Researcher: The target is a bacterial protein of the gamma carbonic anhydrase family, and the site is a helical stretch with neighbouring loops. The binder is a nanobody, numbered sequentially rather than by an antibody scheme.

Target sequence: MILAPYISSKPELIDPSTIFVAEGAVIRGYVILHPYVNIWFNAVIRGDCDRIEIGPGTNIQDGAVLHTDPEFPLSIGSNVTVGHQATLHGCQVGDECIIGMGACILNGAKIGKNSIIGAHALIPEGREIPPKSLVVGVPGKVVRQLGESDIERIRQNAAHYVEYAQLYKQRTQSSEDTVTASRNIPDNA

Starting nanobody: QVQLQESGGGLVQAGGSLRLSCAASGNTDNIFRTGWYRQAPGKEREFVAGILRVGYILYADSVKGRFTISRDNAKNTVYLQMNSLKPEDTAVYYCAVLAFDPSDPPSYDTYWGQGTQVTVSS

Backbone model:
């Protein structure tokens, strides 16, 4: 077993002109970012132990931490919201989910599509959450099934972040904001 | 103040196609999202497809691969091409736009069309 075999790998950005990486974010290793992914301030995405793949239109909010262990890759589907300071470690998240701020999802856990993981919830190793679940607490407990109106709110939140990312991208390129420019943007972005 | 003109609904056989149009007029400069929604009798209104100003496109799972959203910026018009129609697609289809309030940029307003009936016979 090779510990951290991807230390020298470079992130791959698919359609880089659509992707936003905010000031202070750190992206290293075997990481694949799909179109319209937006990574917010001080997020850490480190795919040195195994692959991290983030689907189209997904937002990774301020201070979130995404990491892996050998044989525990991290995959996140399309139009997912990963809330502020959430920790996702070697897990699988289906399309159109919200991962609440400060939530913690451990190795081998699987979050079914169209689910909401509540703020600060803990999803233990190997736990499988059915689609359309609302999960709260430590350890996480499914407390109800989500309906179409909930799923629409998940979609709208992800769409909102795509728009906000594009506004920040435009403002960061403006001469008005050149004094505050960050140098923590990845080389291949 | 955005005004929406929908067209293209009607009666069609299962397996057939229709193309819906949503023409926007008025203060269109602040529109950041245009979408199609539908409501069948006795059901909640549901999202069908959306297109963001930046070009990102979203579809509901139930229509992926069958419906295509597109736009013509010169005409301020968004289209929904509906192929391989099924009886469960029968609904009133609404166009909606979300536009930022320029006097209060975090705020936005939603403008809805009157709806157009789509009926798919088996």
């Amino acid at each position: 077993m090779i510990l951290a075999p991807y230390i020298s790998s470079k992130p791959e950005l698919i359609d880089p002109s659509t992707i936003f990486v905010a000031e202070g974010a750190v992206i290293r290793g075997y990481v694949i970012l799909h179109p319209y992914v937006n990574i917010w301030f001080n997020a850490v995405i480190r795919g040195d132990c195994d692959r991290i793949e983030i689907g189209p239109g997904t937002n990774i909010q301020d201070g979130a931490v995404l990491h892996t262990d050998p044989e525990f890759p991290l995959s996140i589907g399309s139009n997912v919201t990963v809330g502020h300071q959430a920790t996702l470690h070697g897990c699988q998240v289906g399309d159109e989910c919200i991962i609440g701020m400060g939530a913690c999802i451990l190795n081998g856990a699987k979050i079914g599509k169209n689910s909401i993981i509540g703020a600060h919830a803990l999803i233990p190793e190997g736990r499988e959450i059915p689609p359309k679940s609302l999960v709260v607490g430590v350890p996480g407990k499914v407390v109800r099934q989500l309906g179409e109106s909930d799923i629409e709110r998940i979609r709208q939140n992800a769409a909102h972040y795509v728009e906000y990312a594009q506004l920040y991208k435009q403002r960061t390129q403006s001469s008005e904001d050149t004094v505050t420019a960050s140098r923590n943007i990845p080389d291949n972005a | 103040q955005v005004q929406l003109q929908e067209s293209g609904g009607g009666l069609v056989q299962a397996g057939g196609s229709l193309r819906l149009s949503c023409a926007a007029s008025g203060n269109t400069d602040n529109i950041f999202r245009t979408g199609w929604y539908r409501q069948a009798p006795g059901k909640e209104r549901e999202f069908v497809a959306g297109i963001l100003r930046v070009g990102y496109i979203l579809y509901a799972d139930s229509v992926k691969g069958r419906f295509t959203i597109s736009r013509d910026n010169a005409k301020n018009t968004v289209y929904l091409q509906m192929n391989s129609l099924k009886p469960e697609d029968t609904a009133v289809y609404y166009c909606a736009v979300l536009a930022f309030d320029p006097s209060d940029p975090p705020s936005y307003d939603t403008y809805w069309g009157q709806g157009t009936q789509v009926t798919v016979s088996s």

Modeller: Every structure and outcome here is a computational prediction, with no assay behind it.

Researcher: How does L58I/S107D affect affinity?

Modeller: Predicted affinity increases, and both replacements are kept. In CDR2, Leu58 only grazes the target's Asn79 and Ala159, whereas Ile58 rests against Arg155. CDR3 position 107 has no steady contact either way. The new packing may help, but neither replacement is tested alone.

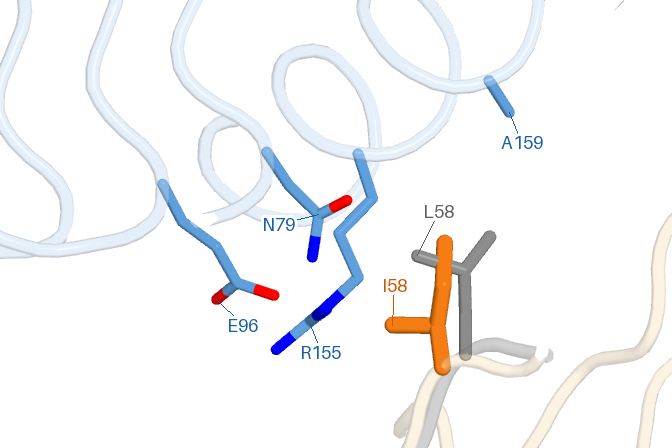
L58I near target Asn79, Arg155 and Ala159, with the old side chain gray, the new one orange and target residues blue. Each close-up shows one of several predicted models, with close polar atoms joined by dashes; the text counts only contacts that most of the models share.

Researcher: Would L52R/Y108W outperform the best design so far?

Modeller: No, it is predicted to bind far worse. CDR2's Leu52 lies against the target's Ala159, Val162 and Glu163, and CDR3's Tyr108 against His160. The variant has no reliable pose, so its contacts cannot be read.

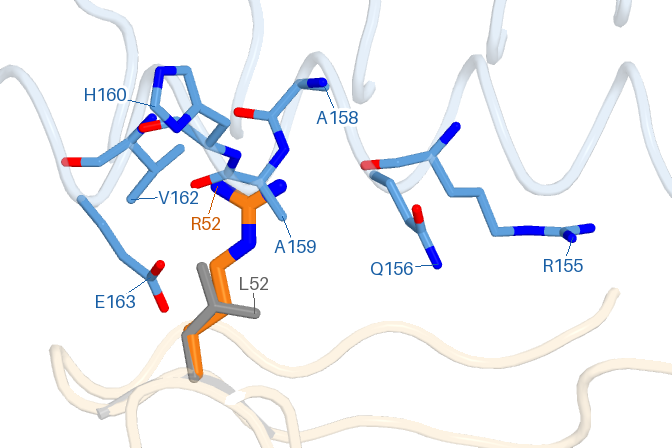
L52R overlaid on the earlier pose, beside target Ala159, Val162 and Glu163.

Researcher: How would you describe the impact of P105I/Y108F in CDR3?

Modeller: Negative, the predictions say. Phe108 keeps the contact with target His160, and neither residue at 105 engages steadily. The binder's Arg33 loses its His160 packing and its salt bridge to Glu163, which may outweigh new backbone hydrogen bonds from CDR2.

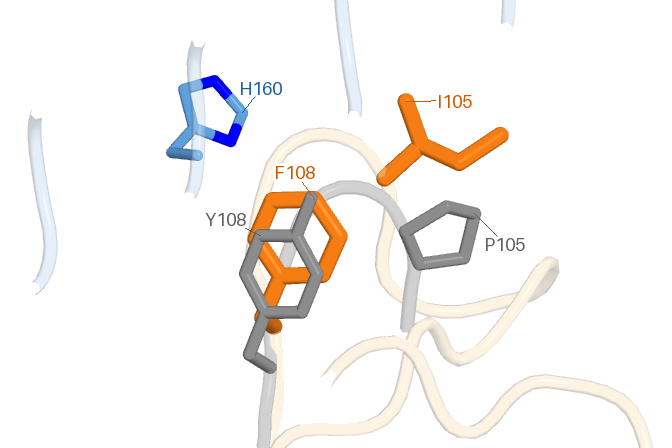
Y108F and P105I with target His160.

Researcher: Do L52K/Y108L and the best design so far bind about equally?

Modeller: No, the variant is predicted to bind far worse, with no trustworthy pose. A long, charged side chain may suit the target's Ala159 and Val162 poorly compared with Leu52, though position 108 also changes both times.

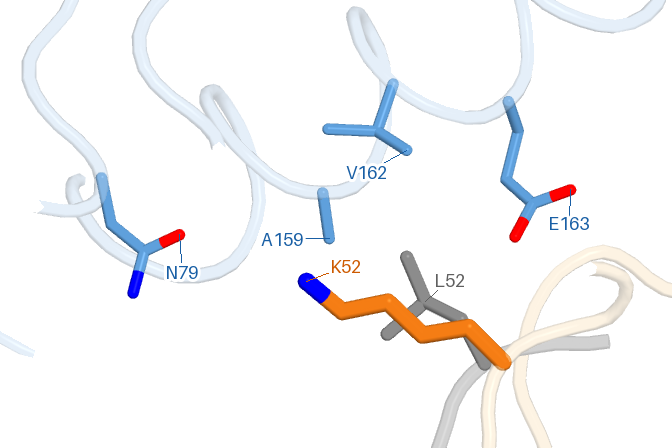
L52K with target Asn79, Ala159, Val162 and Glu163.

Researcher: What is the expected outcome of I58K/D109N?

Modeller: Greatly diminished predicted binding, without a dependable pose. Lysine could bring a positive charge beside the target's Arg155, where Ile58 rests, so repulsion is plausible. Asp109 in CDR3 has no steady contact to lose.

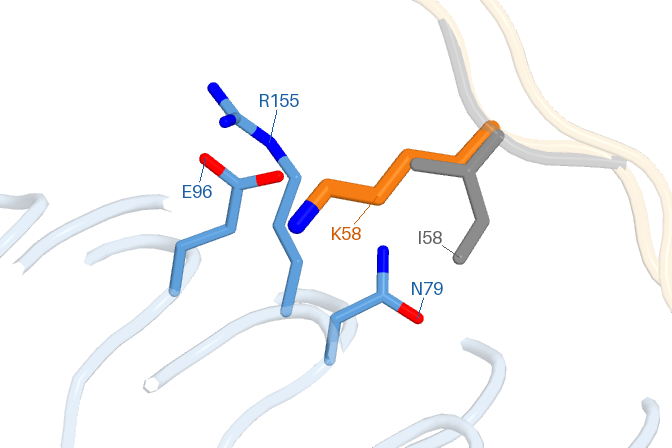
I58K overlaid on the earlier pose, beside target Asn79, Glu96 and Arg155.

Researcher: What does R33Y/Y108F do to affinity?

Modeller: Predicted affinity increases, and both replacements carry forward. In CDR1, Arg33 hydrogen-bonds to the backbone of target Gln156 and forms a salt bridge with Glu163; Tyr33 instead settles against Ala159, whose small side chain leaves room for a ring. Phe108 stays on His160, which the binder's Phe32 also contacts, and framework Glu44 gains a hydrogen bond to the target's Glu148 backbone. The salt bridge appears dispensable here.

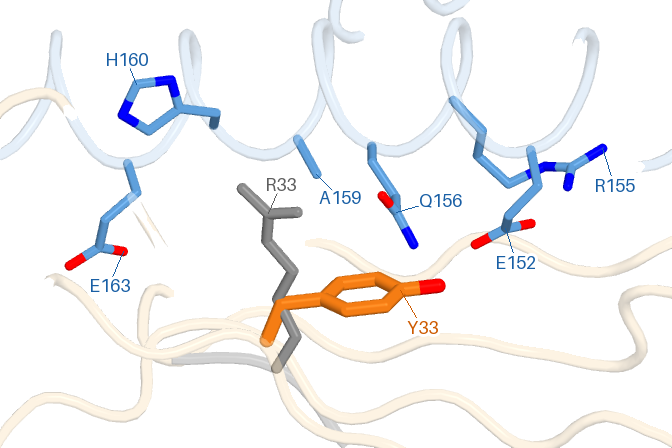
R33Y with target Gln156, Ala159, His160 and Glu163.

Researcher: Would F32R/F108N beat the best design so far?

Modeller: No, they tie in the prediction, so the design stays unchanged. CDR1's Phe32 touches the target's His160 and Glu163, while Arg32 keeps only His160. Asn108 gives up its His160 contact. The contacts do not explain why these losses cost so little.

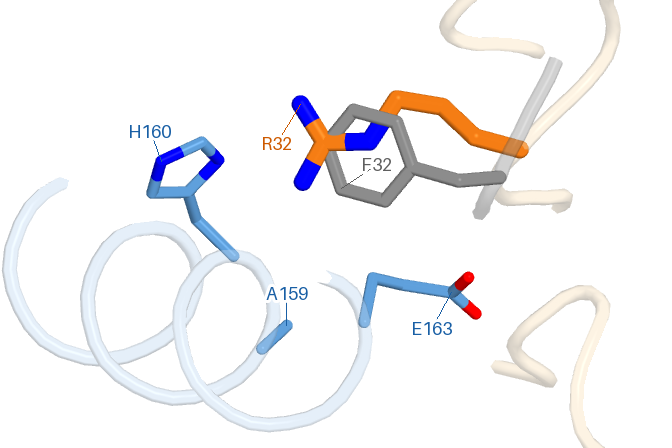
F32R with target Ala159, His160 and Glu163.

Researcher: And the impact of R53Y/L98N?

Modeller: Strongly negative, by prediction. CDR2's Arg53 forms a salt bridge with target Glu163, where Tyr53 offers only a backbone hydrogen bond. CDR3's Leu98 leans on Gln156, which the smaller, polar Asn98 hardly reaches. Either loss could matter.

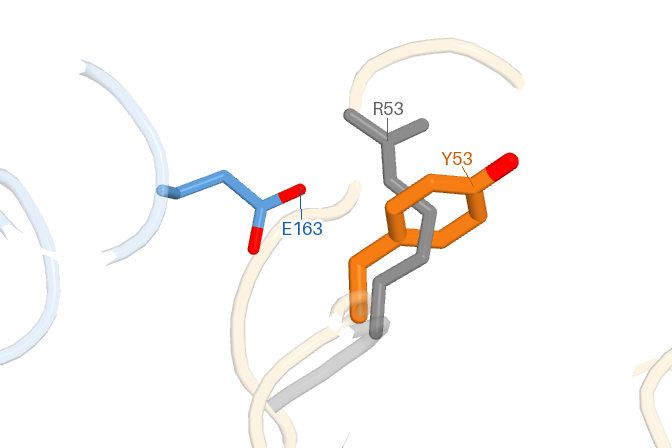
R53Y with target Glu163.

Researcher: Is G55S/L98I about equal to the best design so far?

Modeller: No, its predicted binding is worse. CDR2 position 55 skims target Tyr36 either way, and Ile98 still meets Gln156. However, the binder's Phe100 and Pro106 both lose contact with His160, suggesting a shift in CDR3.

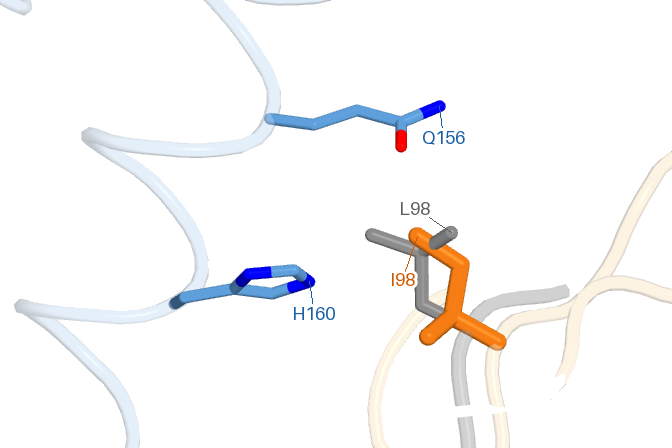
L98I with target Gln156 and His160.

Researcher: What should we expect from F32R/Y56N?

Modeller: Much weaker predicted binding, and no credible pose. CDR2's Tyr56 nestles among the target's Tyr36, Pro56, Gly57, Asn79 and Val162, hydrogen-bonding to Asn79 and the Pro56 backbone. Asparagine is probably too short to do the same. Arg32 appears in an earlier tie, so suspicion falls mainly on Asn56.

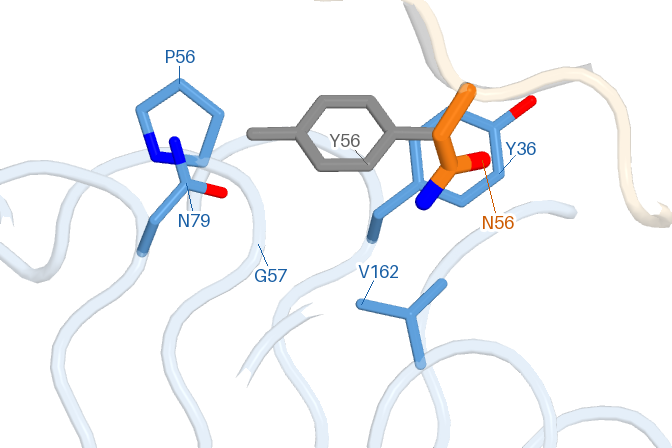
Y56N overlaid on the earlier pose, beside target Tyr36, Pro56, Gly57, Asn79 and Val162.

Researcher: How does Y33F/I58Y affect affinity?

Modeller: Predicted affinity falls sharply. Phe33 has less contact with target Ala159 than Tyr33. Tyr58 presses against Asn79 and Ala159, while the binder's Tyr56 loses its packing with Asn79 and Val162. The larger ring at 58 may crowd its neighbour.

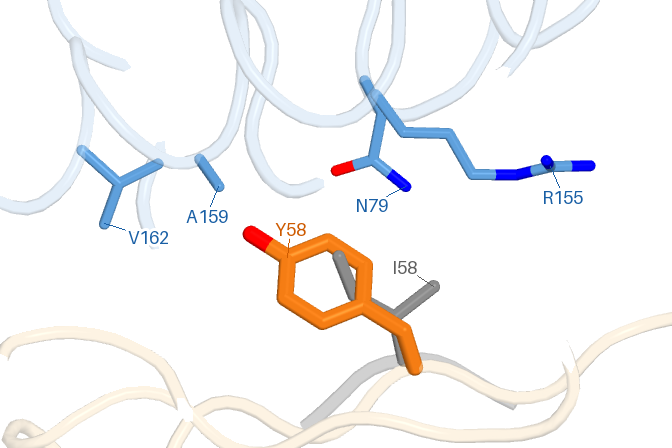
I58Y with target Asn79, Arg155, Ala159 and Val162.

Researcher: Would L98F/F100Y in CDR3 outperform the best design so far?

Modeller: No, a tie is predicted, and the variant is not kept. Phe98 meets target Gln156 as leucine does, and Tyr100 covers His160, Glu163 and Leu167 as phenylalanine does. Both positions seem to tolerate these bulky alternatives.

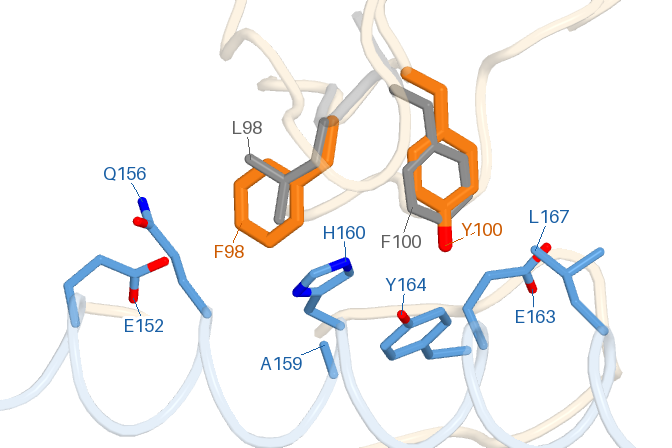
F100Y and L98F with target Gln156, His160, Glu163 and Leu167.

Researcher: What is the impact of P106G/T110Q, also in CDR3?

Modeller: Positive in the prediction, and both are adopted. Gly106 loses proline's backbone hydrogen bond to target His160, and position 110 only brushes Gln156 either way. The gains lie elsewhere: the binder's Leu52 packs against Glu163, and Arg53 and Val54 make backbone hydrogen bonds to it. A more flexible CDR3 may let the nanobody settle differently.

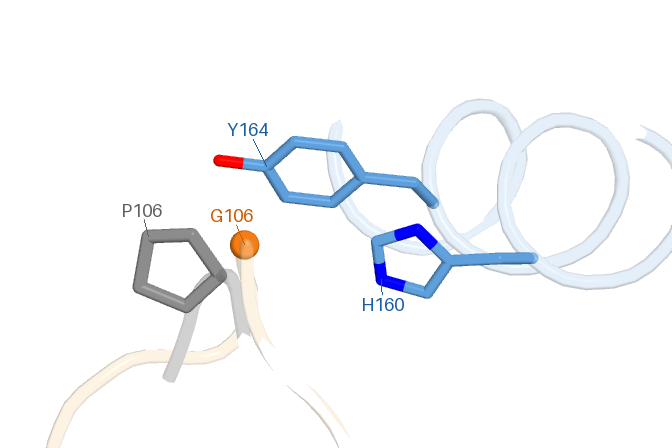
P106G with target His160 and Tyr164.

Researcher: Does I58N/D107S bind about as well as the best design so far?

Modeller: Yes, about equally in the model, so nothing changes. Ile58, now only lightly touching the target, gives way to an asparagine that hydrogen-bonds to Asn79. Position 107 stays at the edge of target His160. Position 58 apparently accepts a compact polar residue too.

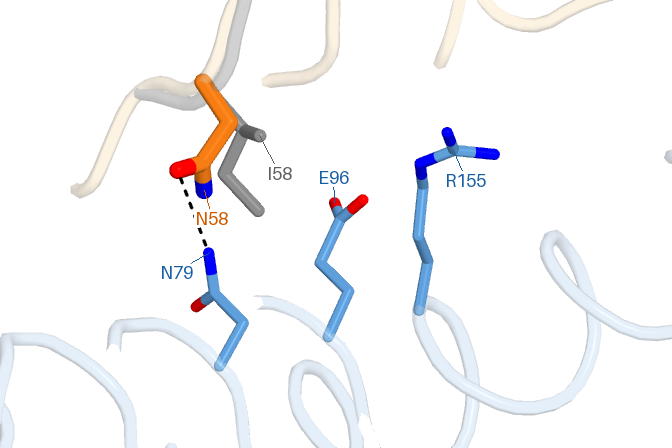
I58N with target Asn79, Glu96 and Arg155.

Researcher: What is expected of F32L/L52I?

Modeller: Greatly diminished predicted binding. Leu32 loses target His160, and Ile52 keeps Ala159 and Val162 but loses Glu163. The CDR2 backbone hydrogen bonds to Glu163 vanish too. Both replacements stay hydrophobic, so shape probably matters.

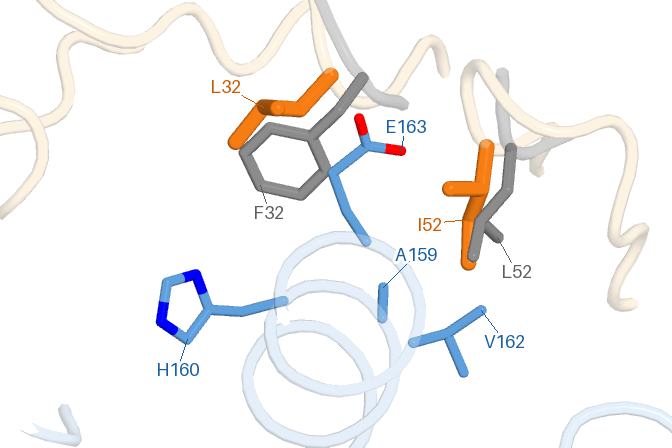
L52I and F32L with target Ala159, His160, Val162 and Glu163.

Researcher: What effect does Y33V/Y56F have on affinity?

Modeller: Predicted affinity decreases. The shorter Val33 scarcely reaches target Ala159. Phe56 keeps tyrosine's packing but, lacking the hydroxyl, loses the hydrogen bonds to Pro56 and Asn79. CDR2 also loosens its hold on Glu163, so the cost cannot be assigned to one change.

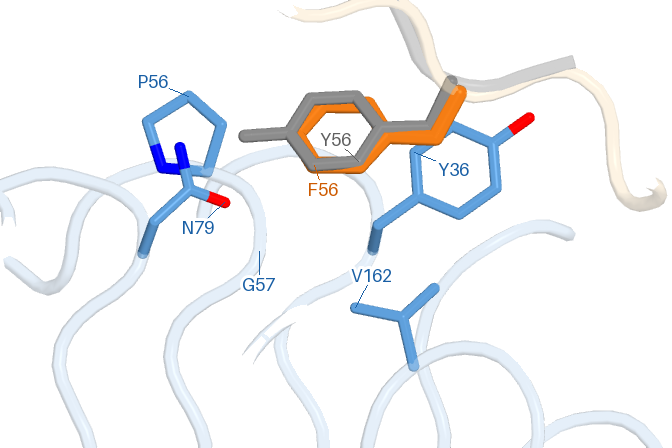
Y56F with target Tyr36, Pro56, Gly57, Asn79 and Val162.

Researcher: Would L98V/F100S outperform the best design so far?

Modeller: No, it is predicted to do far worse. Val98 hardly reaches target Gln156, and Ser100 gives up the ring's contacts with His160, Glu163 and Leu167. CDR2 again loses contacts with Glu163. Smaller side chains probably leave this helix face uncovered.

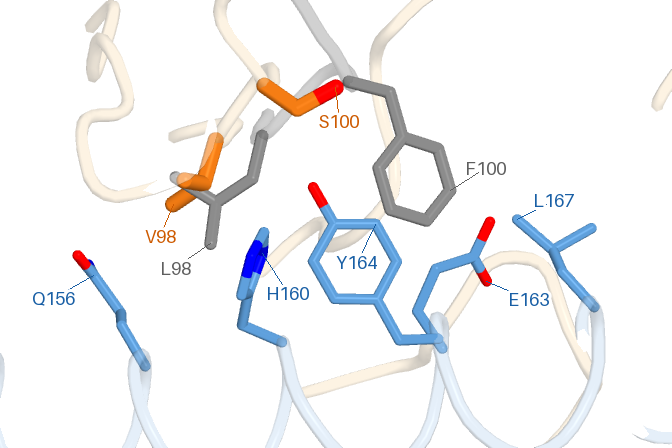
F100S and L98V with target Gln156, His160, Glu163 and Leu167.

Researcher: Which design is best overall?

Modeller: The one carrying R33Y/L58I/P106G/S107D/Y108F/T110Q. Its predicted binding is far better than the starting nanobody's, and its interface is modelled with confidence.

Final sequence: QVQLQESGGGLVQAGGSLRLSCAASGNTDNIFYTGWYRQAPGKEREFVAGILRVGYIIYADSVKGRFTISRDNAKNTVYLQMNSLKPEDTAVYYCAVLAFDPSDPGDFDQYWGQGTQVTVSS

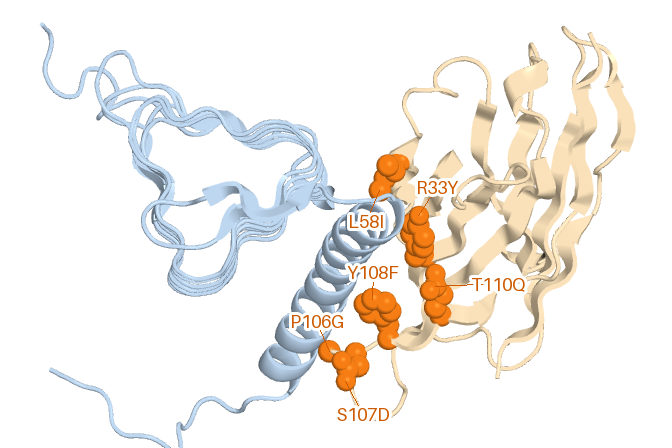
The final complex, with the target pale blue, the binder pale orange and side chains that differ from the start as orange spheres.

Researcher: What does this target want from a binder?

Modeller: The predictions favor broad coverage of the target helix from Gln156 to Leu167, though paired replacements make each position's role an inference. On the binder, that means leucine at 52 against Ala159 and Val162, tyrosine at 33 over Ala159, leucine or phenylalanine at 98 on Gln156, and an aromatic ring at 100 across His160, Glu163 and Leu167. The binder's Phe32 and Phe108 also meet His160, but seem more replaceable.

They also favor binder Tyr56 for packing and hydrogen bonding in the target's loops, Arg53 and the CDR2 backbone near Glu163, and a compact residue at 58. Variants to avoid, by prediction, put a positive charge or isoleucine at 52, lysine or tyrosine at 58, or smaller side chains at 56, 98 and 100.